An esterase surface made largely of helices poses an awkward chemical problem for a nanobody: aromatic and aliphatic side chains lie interspersed with polar and charged ones, and the loops must cover the former without stranding the latter away from water. The target here was a bacterial SGNH hydrolase-type esterase domain-containing protein. All the structures and binding outcomes below came from computational prediction, not from measurement.

The target sequence was: MKKMKKIIIFGDSIAAGLFQGEVAHILDSYLSDALNSLGKTDFTITNLGKKGDSTTSCLERLNQLTKQEKTAEYVVMNVGINDAINQRNNQETYQKNLQQMIQQFRNSHIILVGPSYVDEKIKTQTVPKILIEYGKIAKKVAESMKVDFIDFYHYEKTFEDPSLYLQEDGLHPSKLGYHFLSTLIAQCIQIKEQQ

The starting nanobody, numbered sequentially rather than by an antibody scheme, was: QVQLQESGGGLVQPGGSLRLSCAASGSSSIPVFMGWYRQDPGKGRELVALISSSGFAAYAGSVKGRFTISRDNAKNTVYLEMSSLKPEDTAVYYCNALVPRRFSSFEQFWGQGTQVTVSS

Here is the predicted structure of the unmutated complex.
């Protein structure tokens, strides 16, 4: 009898799979599909994404969860866009908070997703440099704590028109954006499963 | 070293069809995405179609319903079936692949491009 492996998706509205204003968990569906296509049918997904979370509010939620509720084989952490573009946390606080969040999942294989691309023509208060700076912090934290890192901003910018990966609000991923992210996550899990 | 080799471009009349192929060599990993971009002179490259290793395909609005992307993972080859071609489809078409690397990183590779010309 094959035991199911658990994936927790934790973070803000992108982690929650917000689509057209609704928490649709679209990332769960696309990640499950990507894993199934790789022959990985023994996973279940628990989504703990929440609209509007910064790393501070993520920590507050984590402190209220039981150890059992935080137990999983894999944790996908996707948070930081609100820290950066909504000025919820400075860089030092963002770094410290990420470290504490990672520590709360220390028994899991952690995949940290950096803050994603935001279309500055639509989100006119966004400074593009701030997202790059917060992404560098997330990368350094991941390296120092030996967790996997997906530089999603970088991969979105790889394409000549990164707005194709965004909904009309210029922030939340389009269906293409969620498929892209889910494929990157599934590949990271596939690599770990072969070790 | 990963190399992408395109073929199948050429001259075709409006309403005609072409099939582009692109083979990836030198990779020990199956690309997580392969796709086609195109570029008019003096413009940036634009996405035409992408396909994931699991078969998820996405298309630019201007080609949806006329172009079909597919891939053969055993051959590391991506195909673009182009039908109902219009003069506006005239461009250099570039193959693209996103290949997994160690430590949860990915690297992008580009082909040299193949010319598609739709003209009477």
């Amino acid at each position: 009898m094959k035991k199911m492996k658990k994936i927790i998706i934790f973070g803000d509205s992108i982690a929650a799979g917000l689509f057209q204003g609704e928490v649709a968990h679209i990332l769960d569906s696309y990640l499950s599909d990507a894993l199934n296509s790789l022959g990985k049918t023994d996973f279940t997904i628990t989504n703990l994404g929440k609209k509007g979370d910064s790393t501070t509010s993520c920590l507050e939620r984590l402190n209220q969860l039981t150890k059992q509720e935080k137990t999983a084989e894999y944790v996908v952490m996707n948070v930081g866009i609100n820290d950066a573009i909504n000025q919820r946390n400075n860089q030092e606080t963002y770094q410290k908070n990420l470290q504490q969040m990672i520590q709360q999942f220390r028994n899991s294989h952690i995949i940290l997703v950096g803050p994603s691309y935001v279309d500055e023509k639509i989100k006119t208060q966004t400074v593009p440099k701030i997202l790059i700076e917060y992404g560098k912090i997330a990368k350094k934290v991941a390296e120092s704590m030996k967790v996997d890192f997906i530089d999603f901003y970088h991969y979105e910018k790889t394409f000549e028109d990164p707005s194709l990966y965004l909904q009309e609000d210029g922030l939340h991923p389009s269906k293409l954006g969620y498929h892209f992210l889910s494929t990157l996550i599934a590949q990271c899990i596939q690599i770990k499963e072969q070790q | 070293q990963v190399q992408l080799q395109e073929s199948g471009g050429g001259l075709v009349q409006p309403g005609g069809s072409l099939r582009l192929s692109c083979a990836a060599s030198g990779s020990s990993s199956i690309p997580v995405f392969m796709g086609w971009y195109r570029q008019d002179p003096g413009k940036g490259r634009e996405l035409v179609a992408l396909i994931s290793s699991s078969g998820f395909a996405a298309y630019a609005g201007s080609v949806k319903g006329r172009f079909t992307i597919s891939r053969d993972n055993a051959k590391n080859t991506v195909y673009l079936e182009m039908s109902s071609l219009k003069p506006e489809d005239t461009a250099v078409y570039y193959c693209n692949a996103l290949v997994p690397r160690r430590f949860s990183s990915f690297e992008q590779f580009w082909g040299q491009g193949t010319q598609v010309t739709v003209s009477s």

The first mutant was Ser53→Phe in CDR2, where the serine had made no steady contact with the target. In the model, the mutation helped binding. The ring packed against target Ala34, Leu38 and Thr183, probably covering a nonpolar patch that serine could not reach. This became the best design so far, and each later mutant was built on and compared with whichever design then held that place.

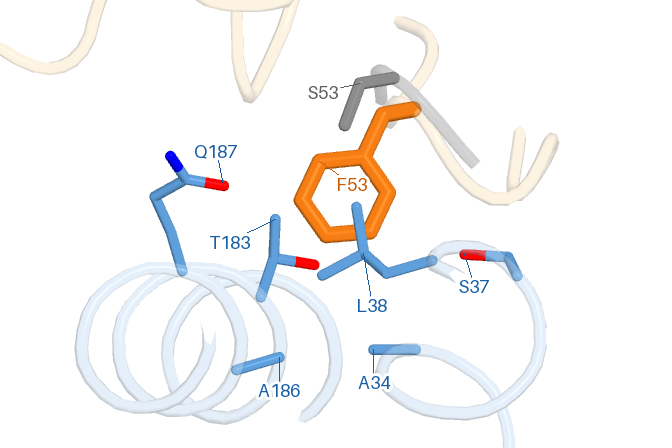
Ser53→Phe near target Ala34, Leu38 and Thr183, with the old side chain gray, the new one orange and target residues blue. Here and below, any dashes link polar atoms that lie close in one sampled model; only those that persist from model to model count as bonds in the text.

Phe56→Ile + Asn96→Glu changed a CDR2 ring lying against target Leu176 and His179, and a CDR3 residue that grazed target Phe159. The predicted result was a large loss of binding. Ile56 kept only His179, and Glu96 found no steady partner. Either the lost ring or the added charge could have been responsible.

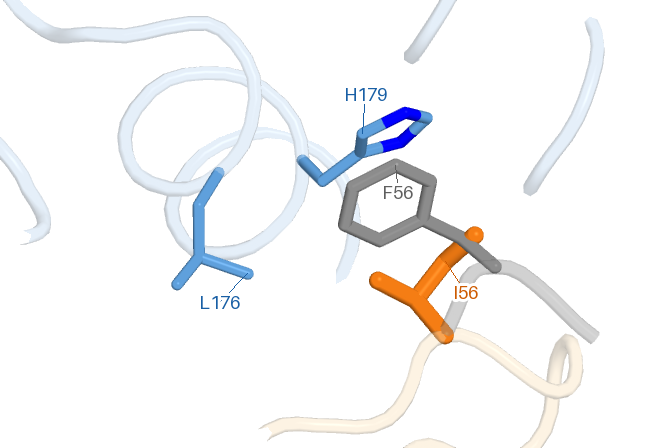
Phe56→Ile beside target Leu176 and His179.

Phe53→Tyr + Ser104→Arg altered the newly placed ring and a CDR3 serine that touched target Asp148 and hydrogen-bonded to the backbone of target Phe149. The swap left a weaker predicted binder. Tyr53 kept the ring's contacts and added Ser37, but Arg104 lost the hydrogen bond and formed no salt bridge with Asp148. Binder Phe33 and Tyr37 also lost contacts, so the cause was hard to localize.

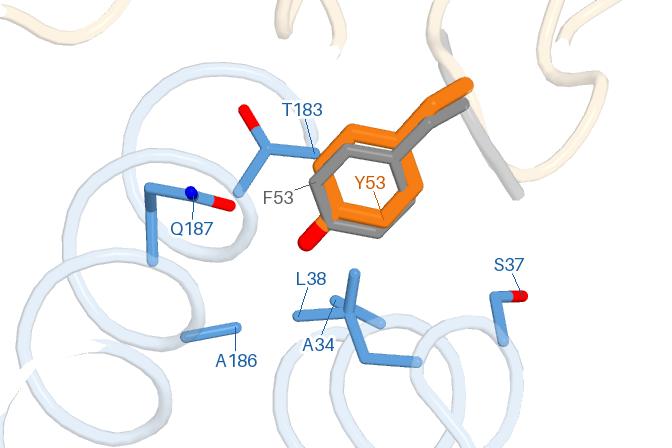
Phe53→Tyr among target Ala34, Ser37, Leu38 and Thr183.

Phe103→Ser + Phe106→Leu replaced two CDR3 rings. The first only brushed target Ile191, while the second packed against target Tyr155, Leu184, Gln187 and Cys188. This mutant behaved as a compromised binder in the model. Ser103 remained peripheral, and Leu106 kept a backbone hydrogen bond to Tyr155 but let go of Gln187 and Cys188. Leucine was plausibly too small to span that site.

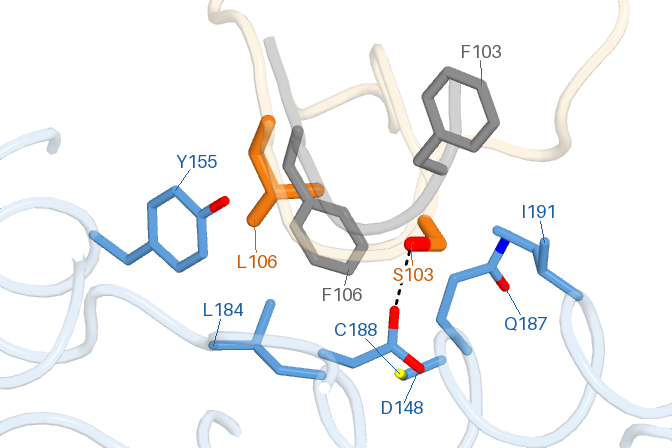
Phe103→Ser + Phe106→Leu near target Tyr155, Leu184, Gln187, Cys188 and Ile191.

Phe56→Glu + Phe106→Leu paired the same leucine with an acid in place of the ring on target Leu176 and His179. The pair was expected to lower affinity. Glu56 reached target Lys175 without forming a salt bridge, and the whole binder shifted. Leu106 gained Phe180 but again lost Gln187 and Cys188, and this time its backbone hydrogen bond too. That cast further suspicion on the leucine without isolating it.

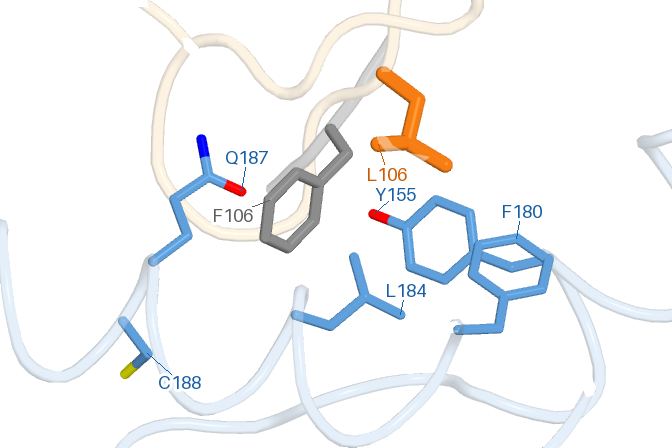
Phe106→Leu among target Tyr155, Phe180, Leu184, Gln187 and Cys188.

Ser52→His + Pro100→Ile + Ser104→Ile changed a CDR2 serine barely reaching target Thr183, a CDR3 proline resting on target Gln187, and the serine bonded to target Phe149. In the prediction, the combination hurt binding badly. Each new residue found partners: His52 hydrogen-bonded to Thr183, Ile100 added Leu184, and Ile104 reached Ile150 and Cys188. But the binder shifted, and its Val32, Phe33 and Tyr37 each lost a contact, suggesting that the added bulk disturbed the overall fit.

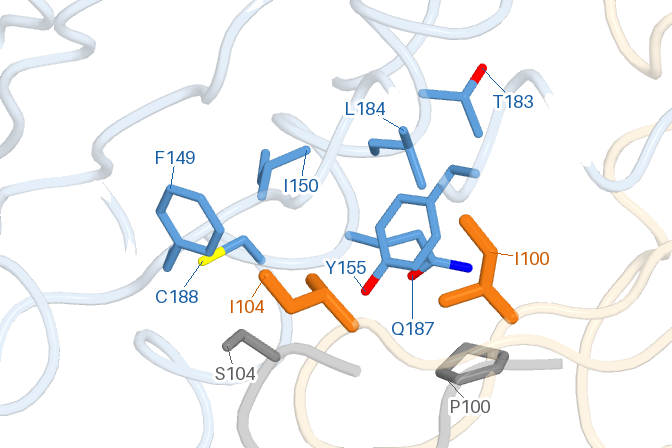
Pro100→Ile + Ser104→Ile near target Phe149, Ile150, Tyr155, Leu184, Gln187 and Cys188.

Ser104→Gly simply removed the side chain that lay by target Asp148 and Phe149. The computed result was a loss of binding. Glycine only skimmed the surface, the hydrogen bond disappeared, and binder Phe106 lost target Cys188. The serine probably helped position this loop, consistent with the arginine and isoleucine mutants also losing that bond.

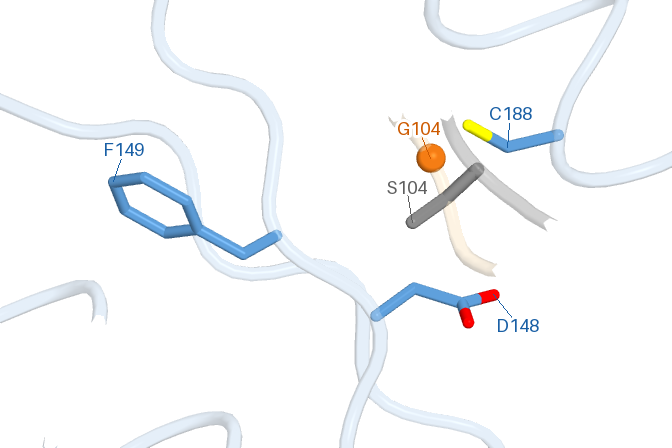
Ser104→Gly beside target Asp148, Phe149 and Cys188.

Leu50→Tyr enlarged a CDR2 residue in only light contact with target Phe159, Tyr165 and Leu176. Swapping it in left a much weaker predicted binder. Yet the tyrosine packed against Tyr165 and Leu176 and hydrogen-bonded to Tyr165. Apart from binder Phe106 losing target Cys188, the contacts offered no explanation.

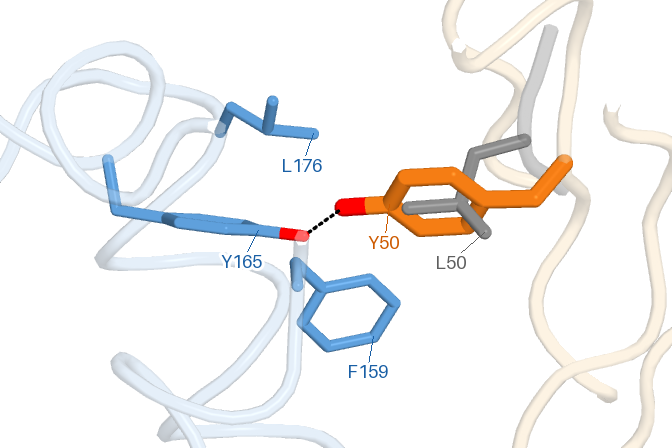
Leu50→Tyr near target Phe159, Tyr165 and Leu176.

Phe56→Tyr + Pro100→Met + Phe103→Gly changed the ring on target Leu176 and His179, the proline on target Gln187, and the ring grazing target Ile191. This mutant was modelled as an improved binder. Tyr56 preserved the aromatic contacts, Met100 stretched across Gln187, Cys188 and Ile191, and Gly103 made no steady contact. The backbone of binder Ile30 also gained a hydrogen bond to Gln187. Methionine's reach was an attractive explanation, but no single mutation could be credited, and all three were carried forward.

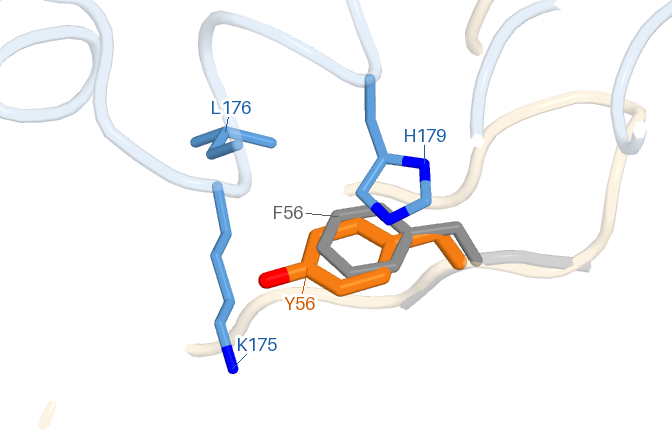
Phe56→Tyr beside target Lys175, Leu176 and His179.

Ser54→Asn lengthened a CDR2 residue loosely facing target Asp33, Ala34, Ser37 and Thr183. It was expected to leave affinity essentially intact. The asparagine rested on Ala34 but made no hydrogen bond, apparently adding little, so the serine stayed.

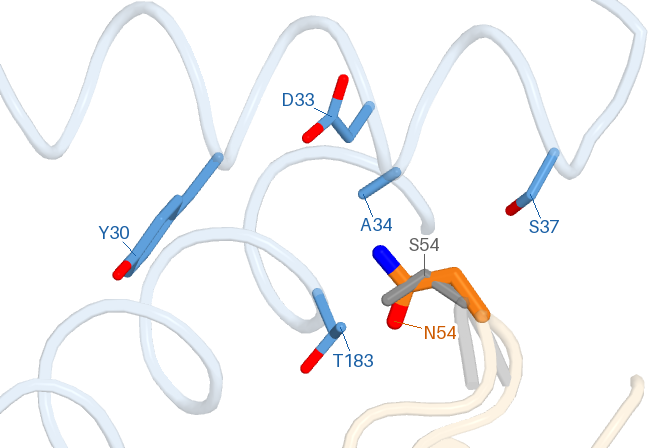
Ser54→Asn near target Asp33, Ala34, Ser37 and Thr183.

Ser29→Gly + Val32→Met + Phe33→Leu reworked CDR1, where the serine had brushed target Gln187, the valine had packed on Thr183 and Leu184, and the ring on Leu176 and Phe180. When modelled, the set hurt binding severely. Gly29 made no steady contact, Met32 added Gln187, and Leu33 kept only Phe180. Binder Gln108 also lost a hydrogen bond to the backbone of target Thr158. The missing ring or a looser loop may have been to blame.

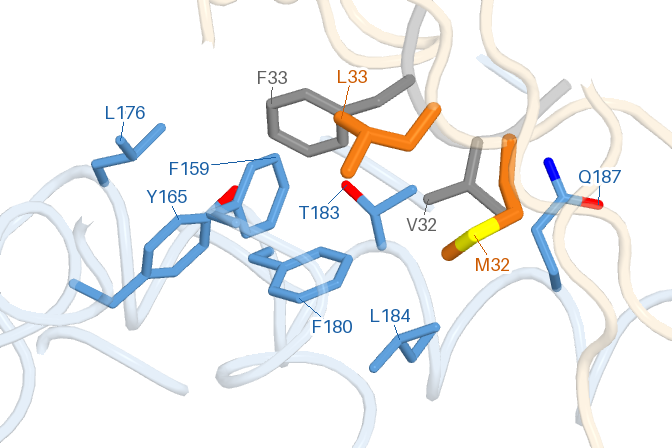
Val32→Met + Phe33→Leu near target Leu176, Phe180, Thr183, Leu184 and Gln187.

Ile30→Leu + Phe33→Tyr made subtler CDR1 changes, at the residue whose backbone bonded to target Gln187 and at that same ring. The predicted result was a large loss of binding. Leu30 kept the bond, but Tyr33 lost target Leu176, and binder Phe106 lost target Cys188. A hydroxyl may have been unwelcome in these nonpolar surroundings, though the change in branching at position 30 could also have mattered.

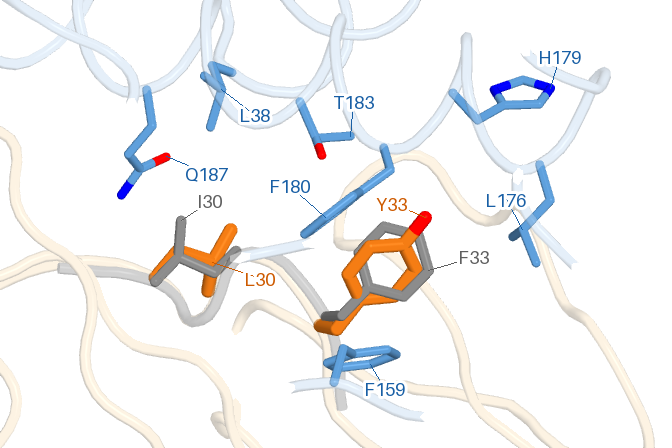
Ile30→Leu + Phe33→Tyr near target Leu38, Leu176, Phe180 and Gln187.

Ser52→Leu + Ser54→Asn replaced two CDR2 serines, one barely reaching target Thr183 and the other hovering near target Asp33 and Ala34. The swap left a stronger predicted binder. Leu52 packed against His179, Phe180 and Thr183, and Asn54 now hydrogen-bonded to Asp33 and His179. Since the asparagine alone had made little difference, the gain seemed to need the leucine, which may have both filled a gap and positioned its neighbour. Both were kept.

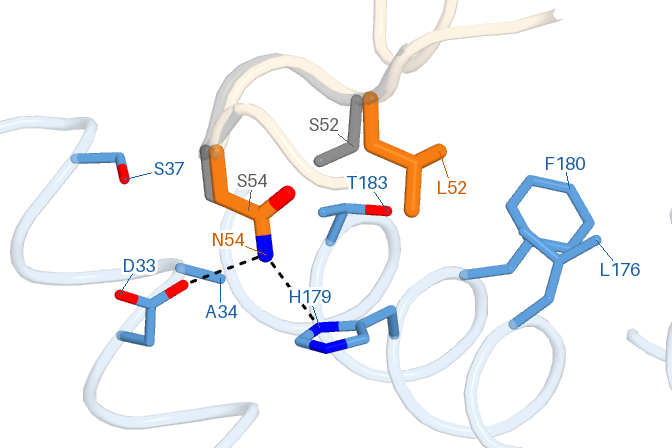
Ser52→Leu + Ser54→Asn near target Asp33, His179, Phe180 and Thr183.

Phe53→Ser restored the starting residue in place of a ring that by then touched target Ala34, Ser37, Leu38, Thr183 and Gln187. This mutant behaved as a badly compromised binder in the model. Serine made only glancing contacts, and binder Asn54 lost its bond to target Asp33. The ring evidently served as an anchor, perhaps steadying the rest of CDR2.

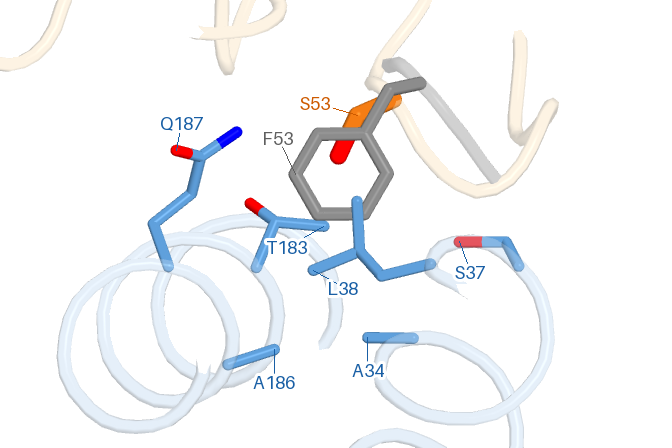
Phe53→Ser among target Ala34, Ser37, Leu38, Thr183 and Gln187.

Asn54→Tyr + Tyr56→Arg replaced the amide bridging target Asp33 and His179, and the ring on target Lys175, Leu176 and His179. The pair was expected to lower affinity. Tyr54 packed broadly and hydrogen-bonded to His179 and Ser182, but the bond to Asp33 was gone. Arg56 bonded to His179 while giving up Lys175 and Leu176. As with isoleucine and glutamate, losing the ring at 56 may have been costly, though it was never tested alone.

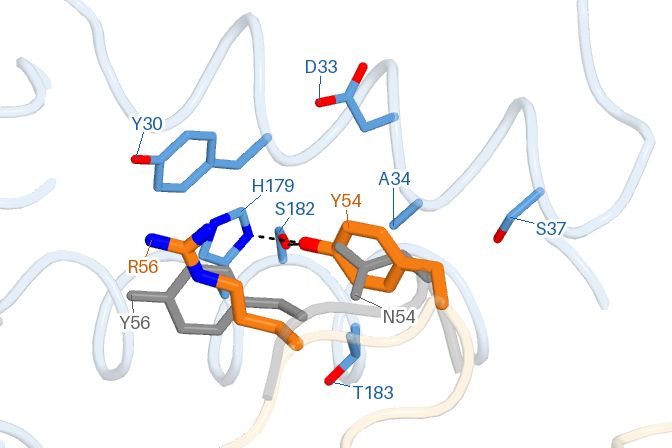
Asn54→Tyr + Tyr56→Arg near target Asp33, Ala34, Ser37, His179 and Ser182.

The best design overall carried Ser52→Leu + Ser53→Phe + Ser54→Asn + Phe56→Tyr + Pro100→Met + Phe103→Gly. It was predicted to bind far better than the starting nanobody, with a confidently modelled interface.

Its sequence was: QVQLQESGGGLVQPGGSLRLSCAASGSSSIPVFMGWYRQDPGKGRELVALILFNGYAAYAGSVKGRFTISRDNAKNTVYLEMSSLKPEDTAVYYCNALVMRRGSSFEQFWGQGTQVTVSS

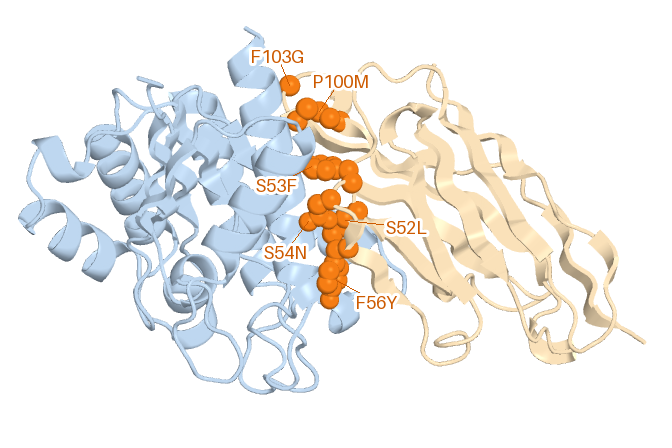
The final complex, with the target pale blue, the binder pale orange and side chains differing from the start shown as orange spheres.

For this target, the predictions favored hydrophobic coverage of the helical face from Leu176 to Ile191 and the adjoining Ala34 and Leu38. The clearest preference was for phenylalanine at binder position 53. Around it, they favored leucine at 52, asparagine at 54 to bridge target Asp33 and His179, and an aromatic ring at 56. With evidence only from combined mutations, they also favored binder Phe33 against target Phe180, Phe106 between target Tyr155 and Leu184, and a long, flexible side chain at 100, while the ring at 103 appeared dispensable.

The predictions disfavored tyrosine at 50 and glycine in place of Ser104, even though that serine had no steady contact in the final model. Every mutant that introduced a charge or altered CDR1 also fared worse, although each carried several mutations. Extra contacts alone were a poor guide, since several mutants gained them and still lost predicted affinity.